# Minibinder design against an actinomycete pyridoxamine 5'-phosphate oxidase domain protein

A loop tryptophan stood out at the site on this target, a pyridoxamine 5'-phosphate oxidase N-terminal domain-containing protein from Actinomycetes. The site also held strands, helical aromatics and several arginines.

Target sequence: MLAEDVRVLAAGRTLGIFTTLMPGGQPQTSAVWPHADERHILVGTNDSRQKYRNVARDPRVNILLLDPDNSRRYIEVRGRVVQVVRGEEALALARTTFTKWTGSPQVRQAEGERVLLRVRAEHIHRKE

Starting minibinder, 64 residues: SEDEDELMDAMLDLMIDLPRRSRESGLSIEEIIAGIDRIADLAYAYFKHGDEAALAEALRIYRS

Co-folded model of the target and the binder:
Amino acid sequence: MLAEDVRVLAAGRTLGIFTTLMPGGQPQTSAVWPHADERHILVGTNDSRQKYRNVARDPRVNILLLDPDNSRRYIEVRGRVVQVVRGEEALALARTTFTKWTGSPQVRQAEGERVLLRVRAEHIHRKE
Amino acid sequence: SEDEDELMDAMLDLMIDLPRRSRESGLSIEEIIAGIDRIADLAYAYFKHGDEAALAEALRIYRS
């Protein structure tokens, strides 16, 4: 089960700083709109993006969850992508996160397919 | 509309590659994160409340 404070922060209107590994091991970092369920942090992306190609090869990831109400507070999650989901579940995540952030469920589609990444948390560091 | 599409594209662009955007724009990563949050707040005002000025401001910020 995902720790409750991690789940609550990730499911809120929280910006995530998501790090994946390039070929050769160099980190690549991007902003994401995360979510969570009872077991995993959820990250939506498109399979045309470098972050997707990175996790498809090497599932190790970091997510820094920035507390929107306190800029000195954050939770760092070290983990791995354990499942890549496509289809309606991935689209539903995209609609949920776009609504949370923009007020609109309309998802802009680029080339490629929306995917949902399930992230298992393996180590959690809390900064207050 | 074309402006709505540009707004959604702008948010995705800012999120995809923070370090490269920081180098290209001359802004710190902190400034880029603040920009993402600001543009998202303006998008919310536009889509939820019909605030046309918010749409225009979001695009001005992204284009600058």

All structures were predicted, and each effect came from comparing computed interfaces rather than from measurement. Mutations were made in the best binder so far, called the template, and the contact partners named belong to the target.

## Design 1: Asp5His and Leu18Lys

The starting binder had no reliable placement, so the contacts of Asp5 (helix 1) and Leu18 (helix 2) were unknown. Upon mutation to histidine and lysine, the complex was predicted to form less readily. No dependable pose emerged to explain why.

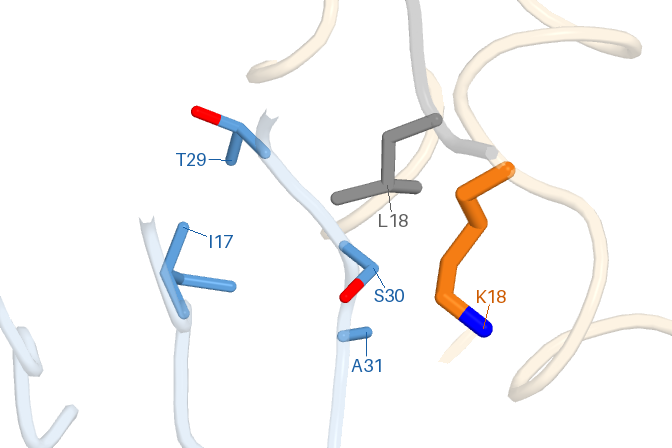
Leu18Lys beside target Ile17, Thr29, Ser30 and Ala31, with the old side chain gray, the new one orange and target residues blue. Dashes in these pictures mark polar contacts in a single prediction; some don't hold up in repeat predictions, and the text doesn't count them.

## Design 2: Leu12Glu and Met15Trp

Leu12 in helix 1 and Met15 in the following loop had no known partners. Swapped into the template, glutamate and tryptophan impaired predicted binding. Neither the charge nor the bulky ring could be placed with confidence.

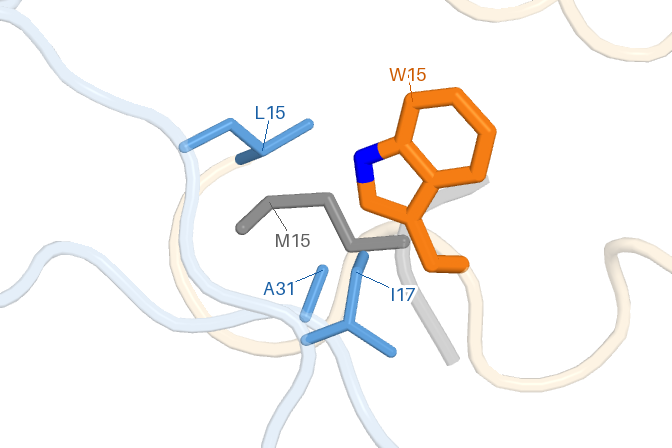
Met15Trp near target Leu15, Ile17 and Ala31, with the old binder laid onto the new pose.

## Design 3: Met15Leu and Pro19Ser

Loop Met15 became a branched leucine and the rigid Pro19 of helix 2 a serine, both from unknown surroundings. The model indicated impaired binding. The pose stayed uncertain.

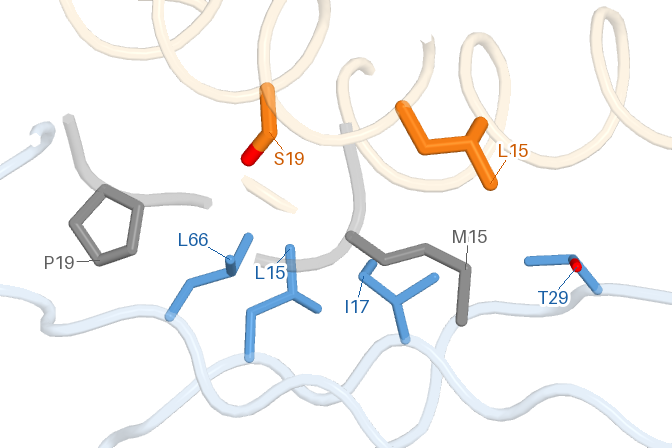
Met15Leu and Pro19Ser near target Leu15, Ile17, Thr29 and Leu66, old binder superimposed.

## Design 4: Asp5Trp and Tyr44Arg

Replacing Asp5 and helix 3's Tyr44, neither with assignable contacts, made the binder less negative. Upon these mutations, the modelled complex formed less readily. No trustworthy interface appeared.

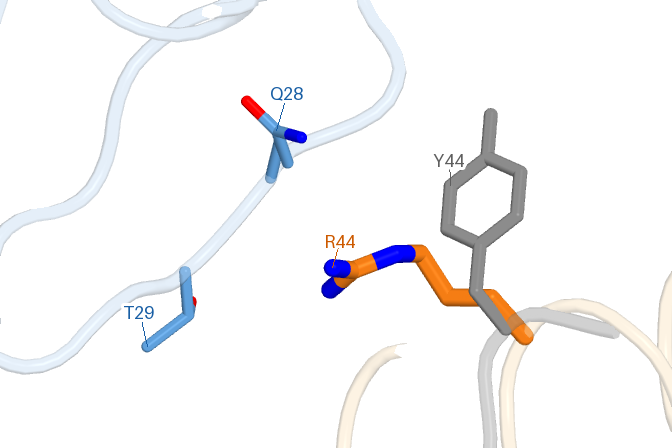
Tyr44Arg near target Gln28 and Thr29, old binder superimposed.

## Design 5: Met11Leu and Ala40Glu

Met11 (helix 1) and Ala40 (helix 3) likewise lacked defined partners. Introduced into the template, leucine and glutamate weakened computed binding. The structure was too uncertain to offer a reason.

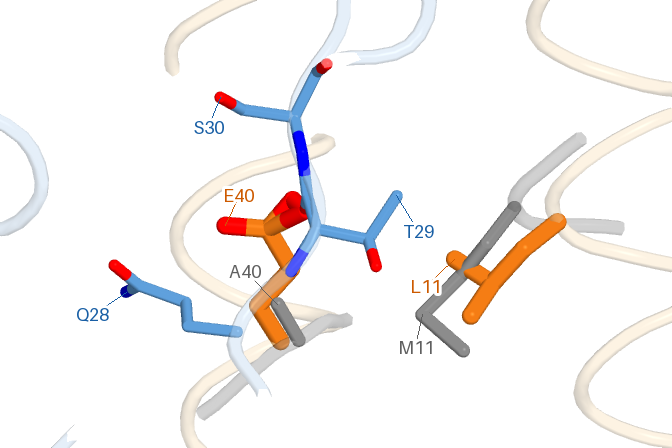
Ala40Glu and Met11Leu near target Gln28, Thr29 and Ser30, old binder superimposed.

## Design 6: Asp17Asn and Ile33Ala

Loop Asp17 lost its charge and helix 3's Ile33 most of its bulk, their earlier contacts being unknown. The prediction was poorer binding. The binder again found no settled position.

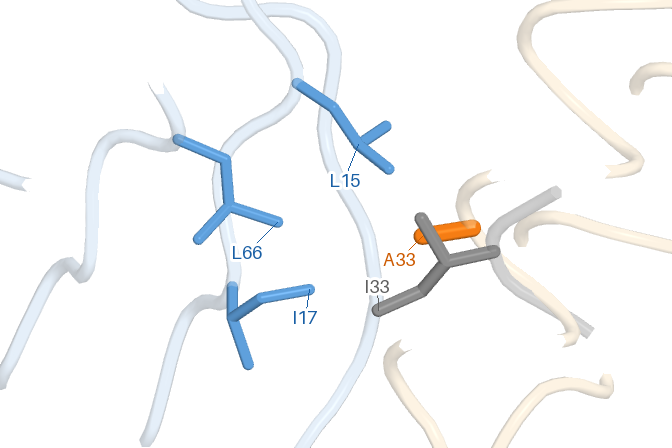
Ile33Ala near target Leu15, Ile17 and Leu66.

## Design 7: Asp9Ser and Ile33Arg

Helix 1 lost an acid at Asp9 and helix 3 gained a base at Ile33, both without known partners. Upon this change, the complex was expected to form less readily. Its geometry remained unresolved.

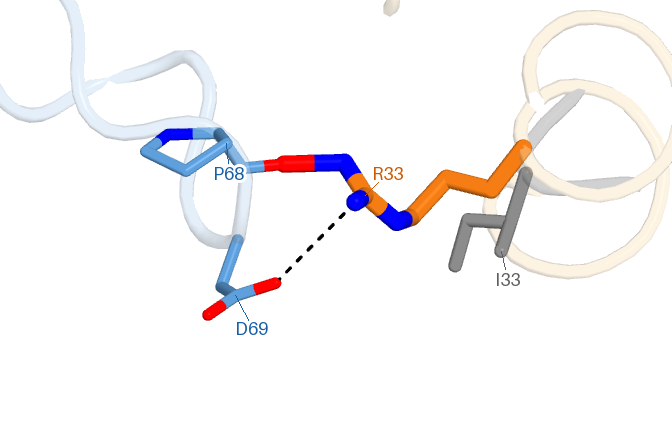
Ile33Arg near target Pro68 and Asp69, old binder superimposed.

## Design 8: Ile16Tyr and Ile36Val

Ile16 in the loop and Ile36 in helix 3 had no established contacts. Placed in the template, tyrosine and valine reduced predicted binding. No reliable contacts accounted for the loss.

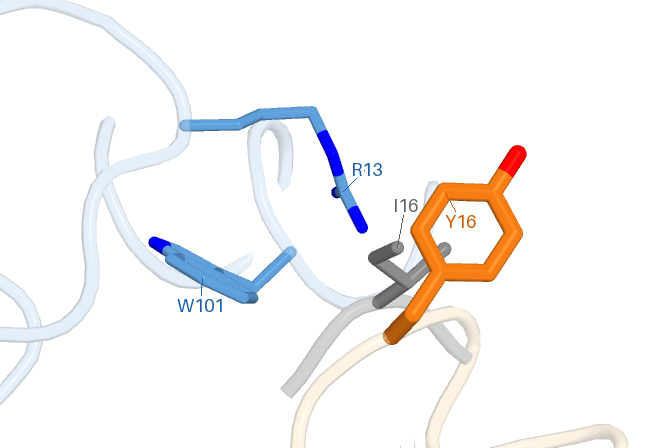
Ile16Tyr near target Arg13 and Trp101, old binder superimposed.

## Design 9: Asp5Thr and Ala43Glu

These mutations removed an acid from helix 1 and added one to helix 3, at positions with undefined contacts. Modelling gave impaired binding. The pose was still doubtful, and the starting sequence remained the template.

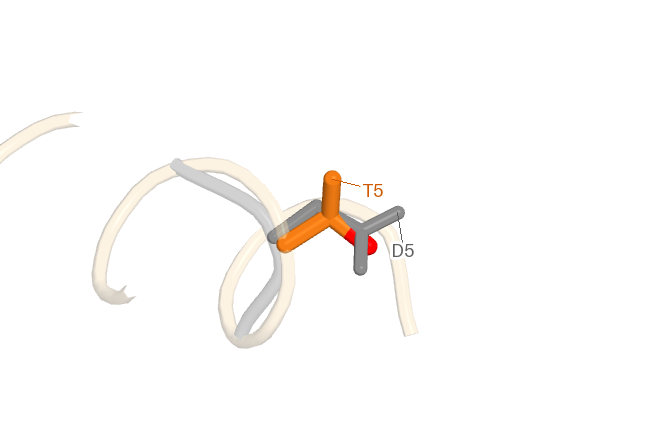
Asp5Thr, old binder superimposed, with no target residue close enough to draw.

## Design 10: Asp37Leu and Tyr44Glu

Asp37 and Tyr44 lay two turns apart on helix 3, with no known partners. Upon mutation to leucine and glutamate, the complex was predicted to form far more readily.

The binder now had a defined pose. Leu37 rested against target Trp101, while Glu44 formed a salt bridge with target Arg13 and touched Thr102. A nonpolar contact beside a charge pair plausibly anchored the helix, though neither mutation was tested alone. Both entered the template.

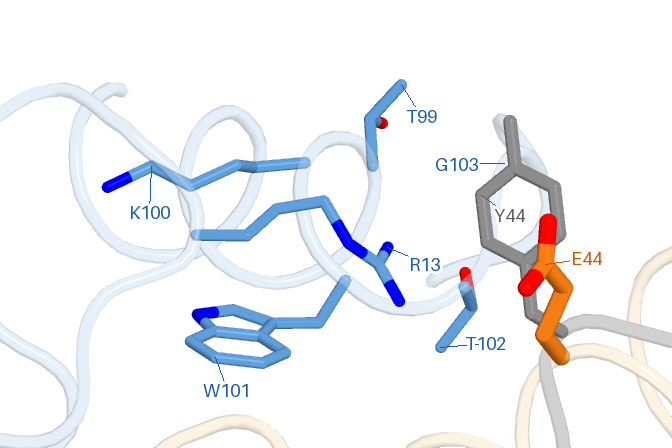
Tyr44Glu with target Arg13 and the stretch from Thr99 to Gly103.

## Design 11: Asp9Ala and Met15Asn

Asp9 had no consistent target contact, and Met15 lay against Arg49. Swapped into the template, alanine and asparagine boosted predicted binding.

Asn15 kept the Arg49 contact, hydrogen-bonded to Lys51 and paired its backbone with that of Ala31. Ala9 found no steady partner, binder Leu14 lost its backbone bond to Lys51, and Leu37 left Trp101. A small polar amide probably suited this basic patch better than methionine, although alanine may also have steadied helix 1. Both mutations were carried forward.

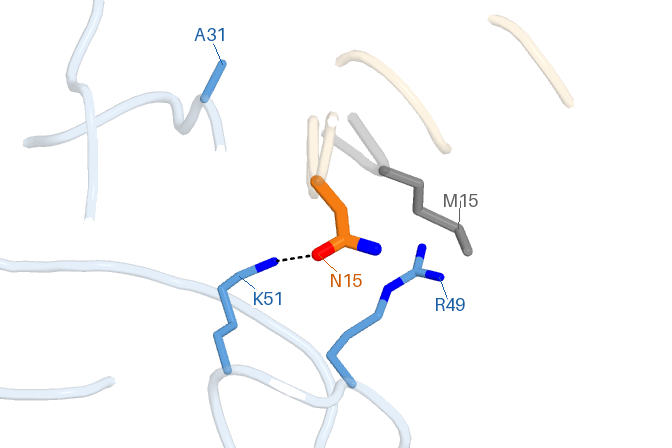
Met15Asn with target Ala31, Arg49 and Lys51.

## Design 12: Met11Glu and Asn15Asp

Met11 nestled among Trp33, Phe98, Trp101 and Thr102, while Asn15 engaged Ala31, Arg49 and Lys51. With acids at both positions, the model indicated greatly impaired binding.

Glu11 retained a backbone hydrogen bond to Trp33 but packed only against Phe98. Asp15 formed salt bridges with Arg49 and Lys51 yet lost the Ala31 pairing. Binder residues 10, 12 and 13 each lost a hydrogen bond, although Asp13 gained a salt bridge to Arg114 and Leu37 regained Trp101. Placing a charge among aromatic rings may have cost more than the new ion pairs returned. The template was kept.

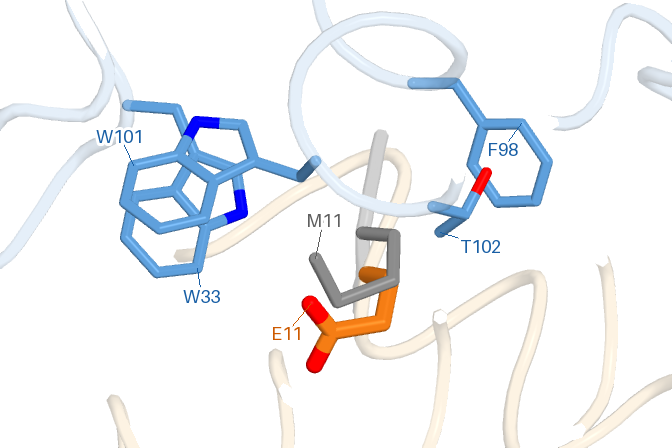
Met11Glu with target Trp33, Phe98, Trp101 and Thr102.

## Design 13: Asn15Met and Leu37Asp

Asn15 bonded to Ala31 and Lys51, whereas Leu37 only grazed target Leu15. Upon reversion of both to their starting residues, the modelled complex formed far less readily.

The binder could no longer be placed reliably, despite retaining Glu44. Since Met15 had been compatible with a defined pose in design 10, suspicion fell on an acid near Trp101, but the two effects were not separated. Neither reversion was retained.

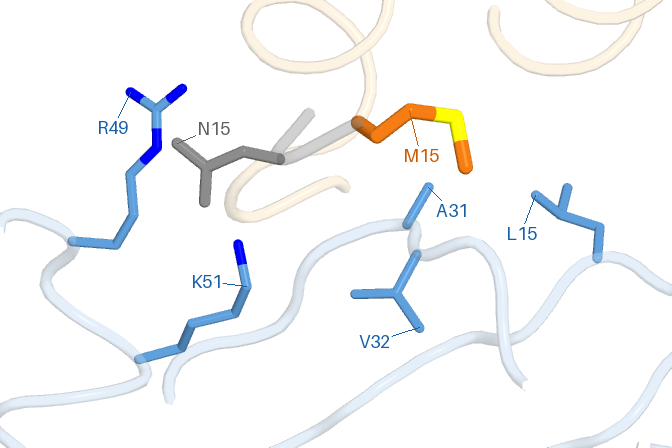
Asn15Met with target Leu15, Ala31, Val32, Arg49 and Lys51, the variant laid onto the earlier pose.

## Design 14: Asp13Asn and Ala43Thr

Loop Asp13 formed salt bridges with Arg49 and Lys51 and hydrogen bonds with Thr45 and Asn46, while Ala43 just brushed Thr102. Introduced into the template, asparagine and threonine sharply weakened computed binding.

Thr43 settled against Thr102, but Asn13 made only glancing contacts. The binder also lost backbone bonds from Ala10 to Trp33 and from Asn15 to Ala31, and Met8 left Val107. Asparagine resembles aspartate in shape, so the missing charge was a likely cause, although Thr43 could have contributed. The template stood.

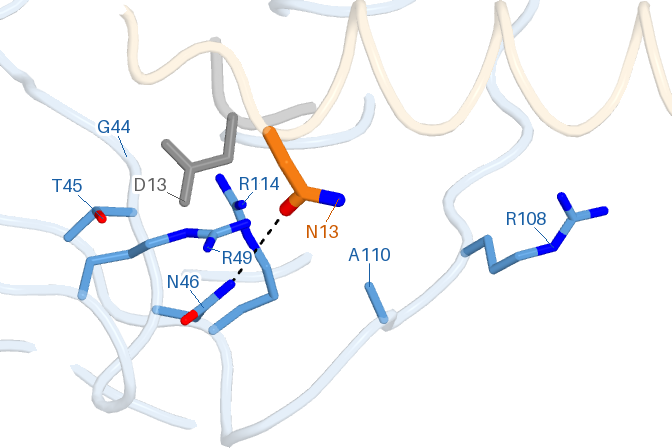
Asp13Asn among target residues including Thr45, Asn46, Arg49 and Arg114.

## Design 15: Ala10Leu and Leu14Met

Ala10 in helix 1 bonded to Trp33 through its backbone, and loop Leu14 lay across Ala31, Val32 and Trp33. For leucine and methionine, the prediction was essentially unaltered binding.

Leu10 kept the backbone bond, Met14 touched Ala31 and Trp33 but not Val32, and binder Leu37 returned to Trp101. These nonpolar exchanges apparently preserved what mattered, or offset each other. Neither was adopted here.

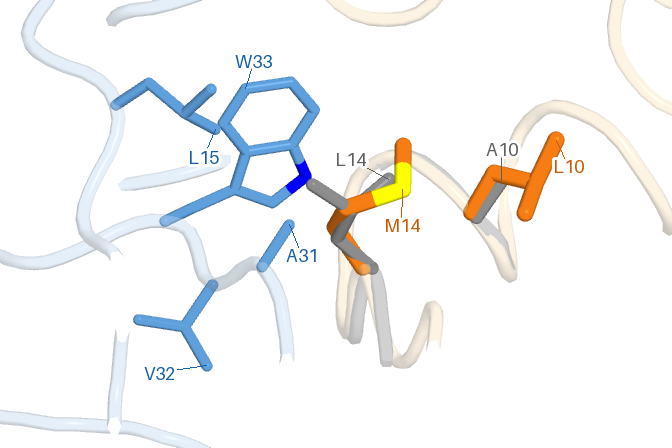
Leu14Met and Ala10Leu with target Leu15, Ala31, Val32 and Trp33.

## Design 16: Ala10Leu and Leu12Glu

Ala10 made its backbone bond to Trp33, while Leu12 touched Ala94, Phe98 and Val107 and bonded through its backbone to Arg114. Upon mutation to leucine and glutamate, the complex was predicted to form more readily.

Glu12 still lay against Ala94 and Phe98 and formed a salt bridge with Arg114, and Leu10 kept the Trp33 bond. Binder Leu18 gained Ser30 and Leu37 regained Trp101, whereas Met8 lost Val107 and Asp13 lost its Thr45 hydrogen bond and Lys51 salt bridge.

Glutamate probably fitted because its methylenes could pack while its carboxylate reached the arginine. It was never isolated, however, and had not rescued design 2, where it accompanied Trp15 in a binder without a settled pose. Both mutations joined the template.

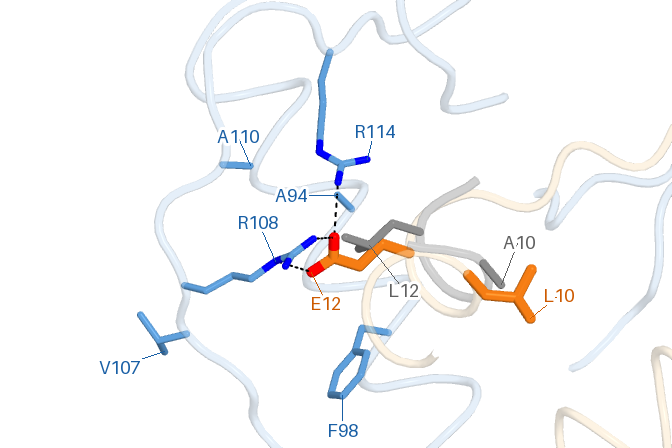
Leu12Glu and Ala10Leu with target residues including Ala94, Phe98, Val107 and Arg114.

## Design 17: Leu18Ser and Glu44Tyr

Leu18 covered target Ile17, Ser30 and Ala31 and paired backbones with Thr29, while Glu44 engaged target Arg13 and Thr102. Swapped into the template, serine and tyrosine severely impaired predicted binding.

No credible pose remained. Losing nonpolar cover on the strands, the Arg13 salt bridge, or both could have been responsible. The mutations were discarded.

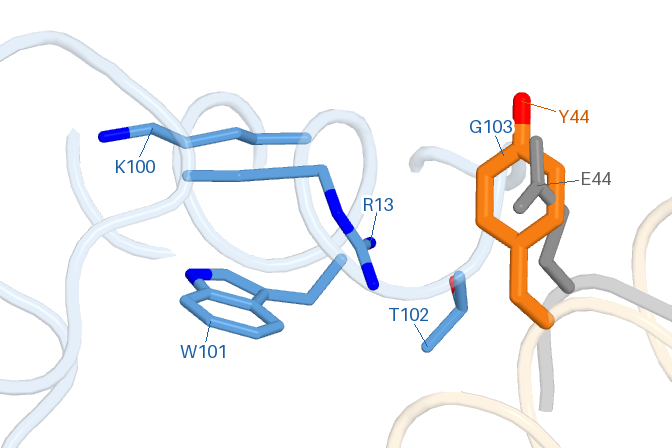
Glu44Tyr with target Arg13, Lys100, Trp101, Thr102 and Gly103.

## What the predictions favored

Design 16 was the best overall, with a confidently modelled interface and far better predicted binding than the start. It carried Asp9Ala, Ala10Leu, Leu12Glu, Met15Asn, Asp37Leu and Tyr44Glu.

Final sequence: SEDEDELMALMEDLNIDLPRRSRESGLSIEEIIAGILRIADLAEAYFKHGDEAALAEALRIYRS

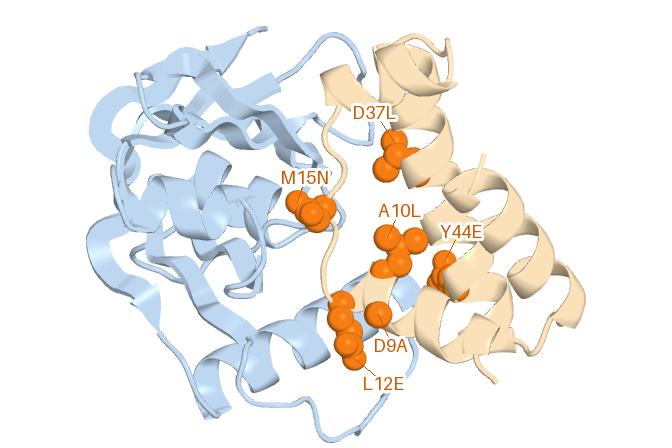
The final complex, with the target pale blue, the binder pale orange and side chains that differ from the start as orange spheres.

The predictions favored nonpolar side chains against the target's Trp33, Phe98 and Trp101. Binder Met11 touched all three, supported by Met8, Leu14, Ile36, Leu37, Ala40 and Phe47. Binder Leu18 and Ile33 covered the patch around target Leu15, Ile17 and Leu66, while backbone bonds tied positions 10 and 11 to Trp33, 16 to Ala31 and 18 to Thr29.

Around this core, they favored acids facing target arginines (Glu12 to Arg114, Asp13 to Arg49, Glu44 to Arg13) and a neutral amide at binder position 15 for Lys51. Because mutations came in pairs, each individual preference remained an inference. Within that limit, the predictions argued against acids at 11 or 37, neutralizing 13 or 44, shrinking 18 to a polar residue, and trading aromatic packing or backbone bonds for extra salt bridges.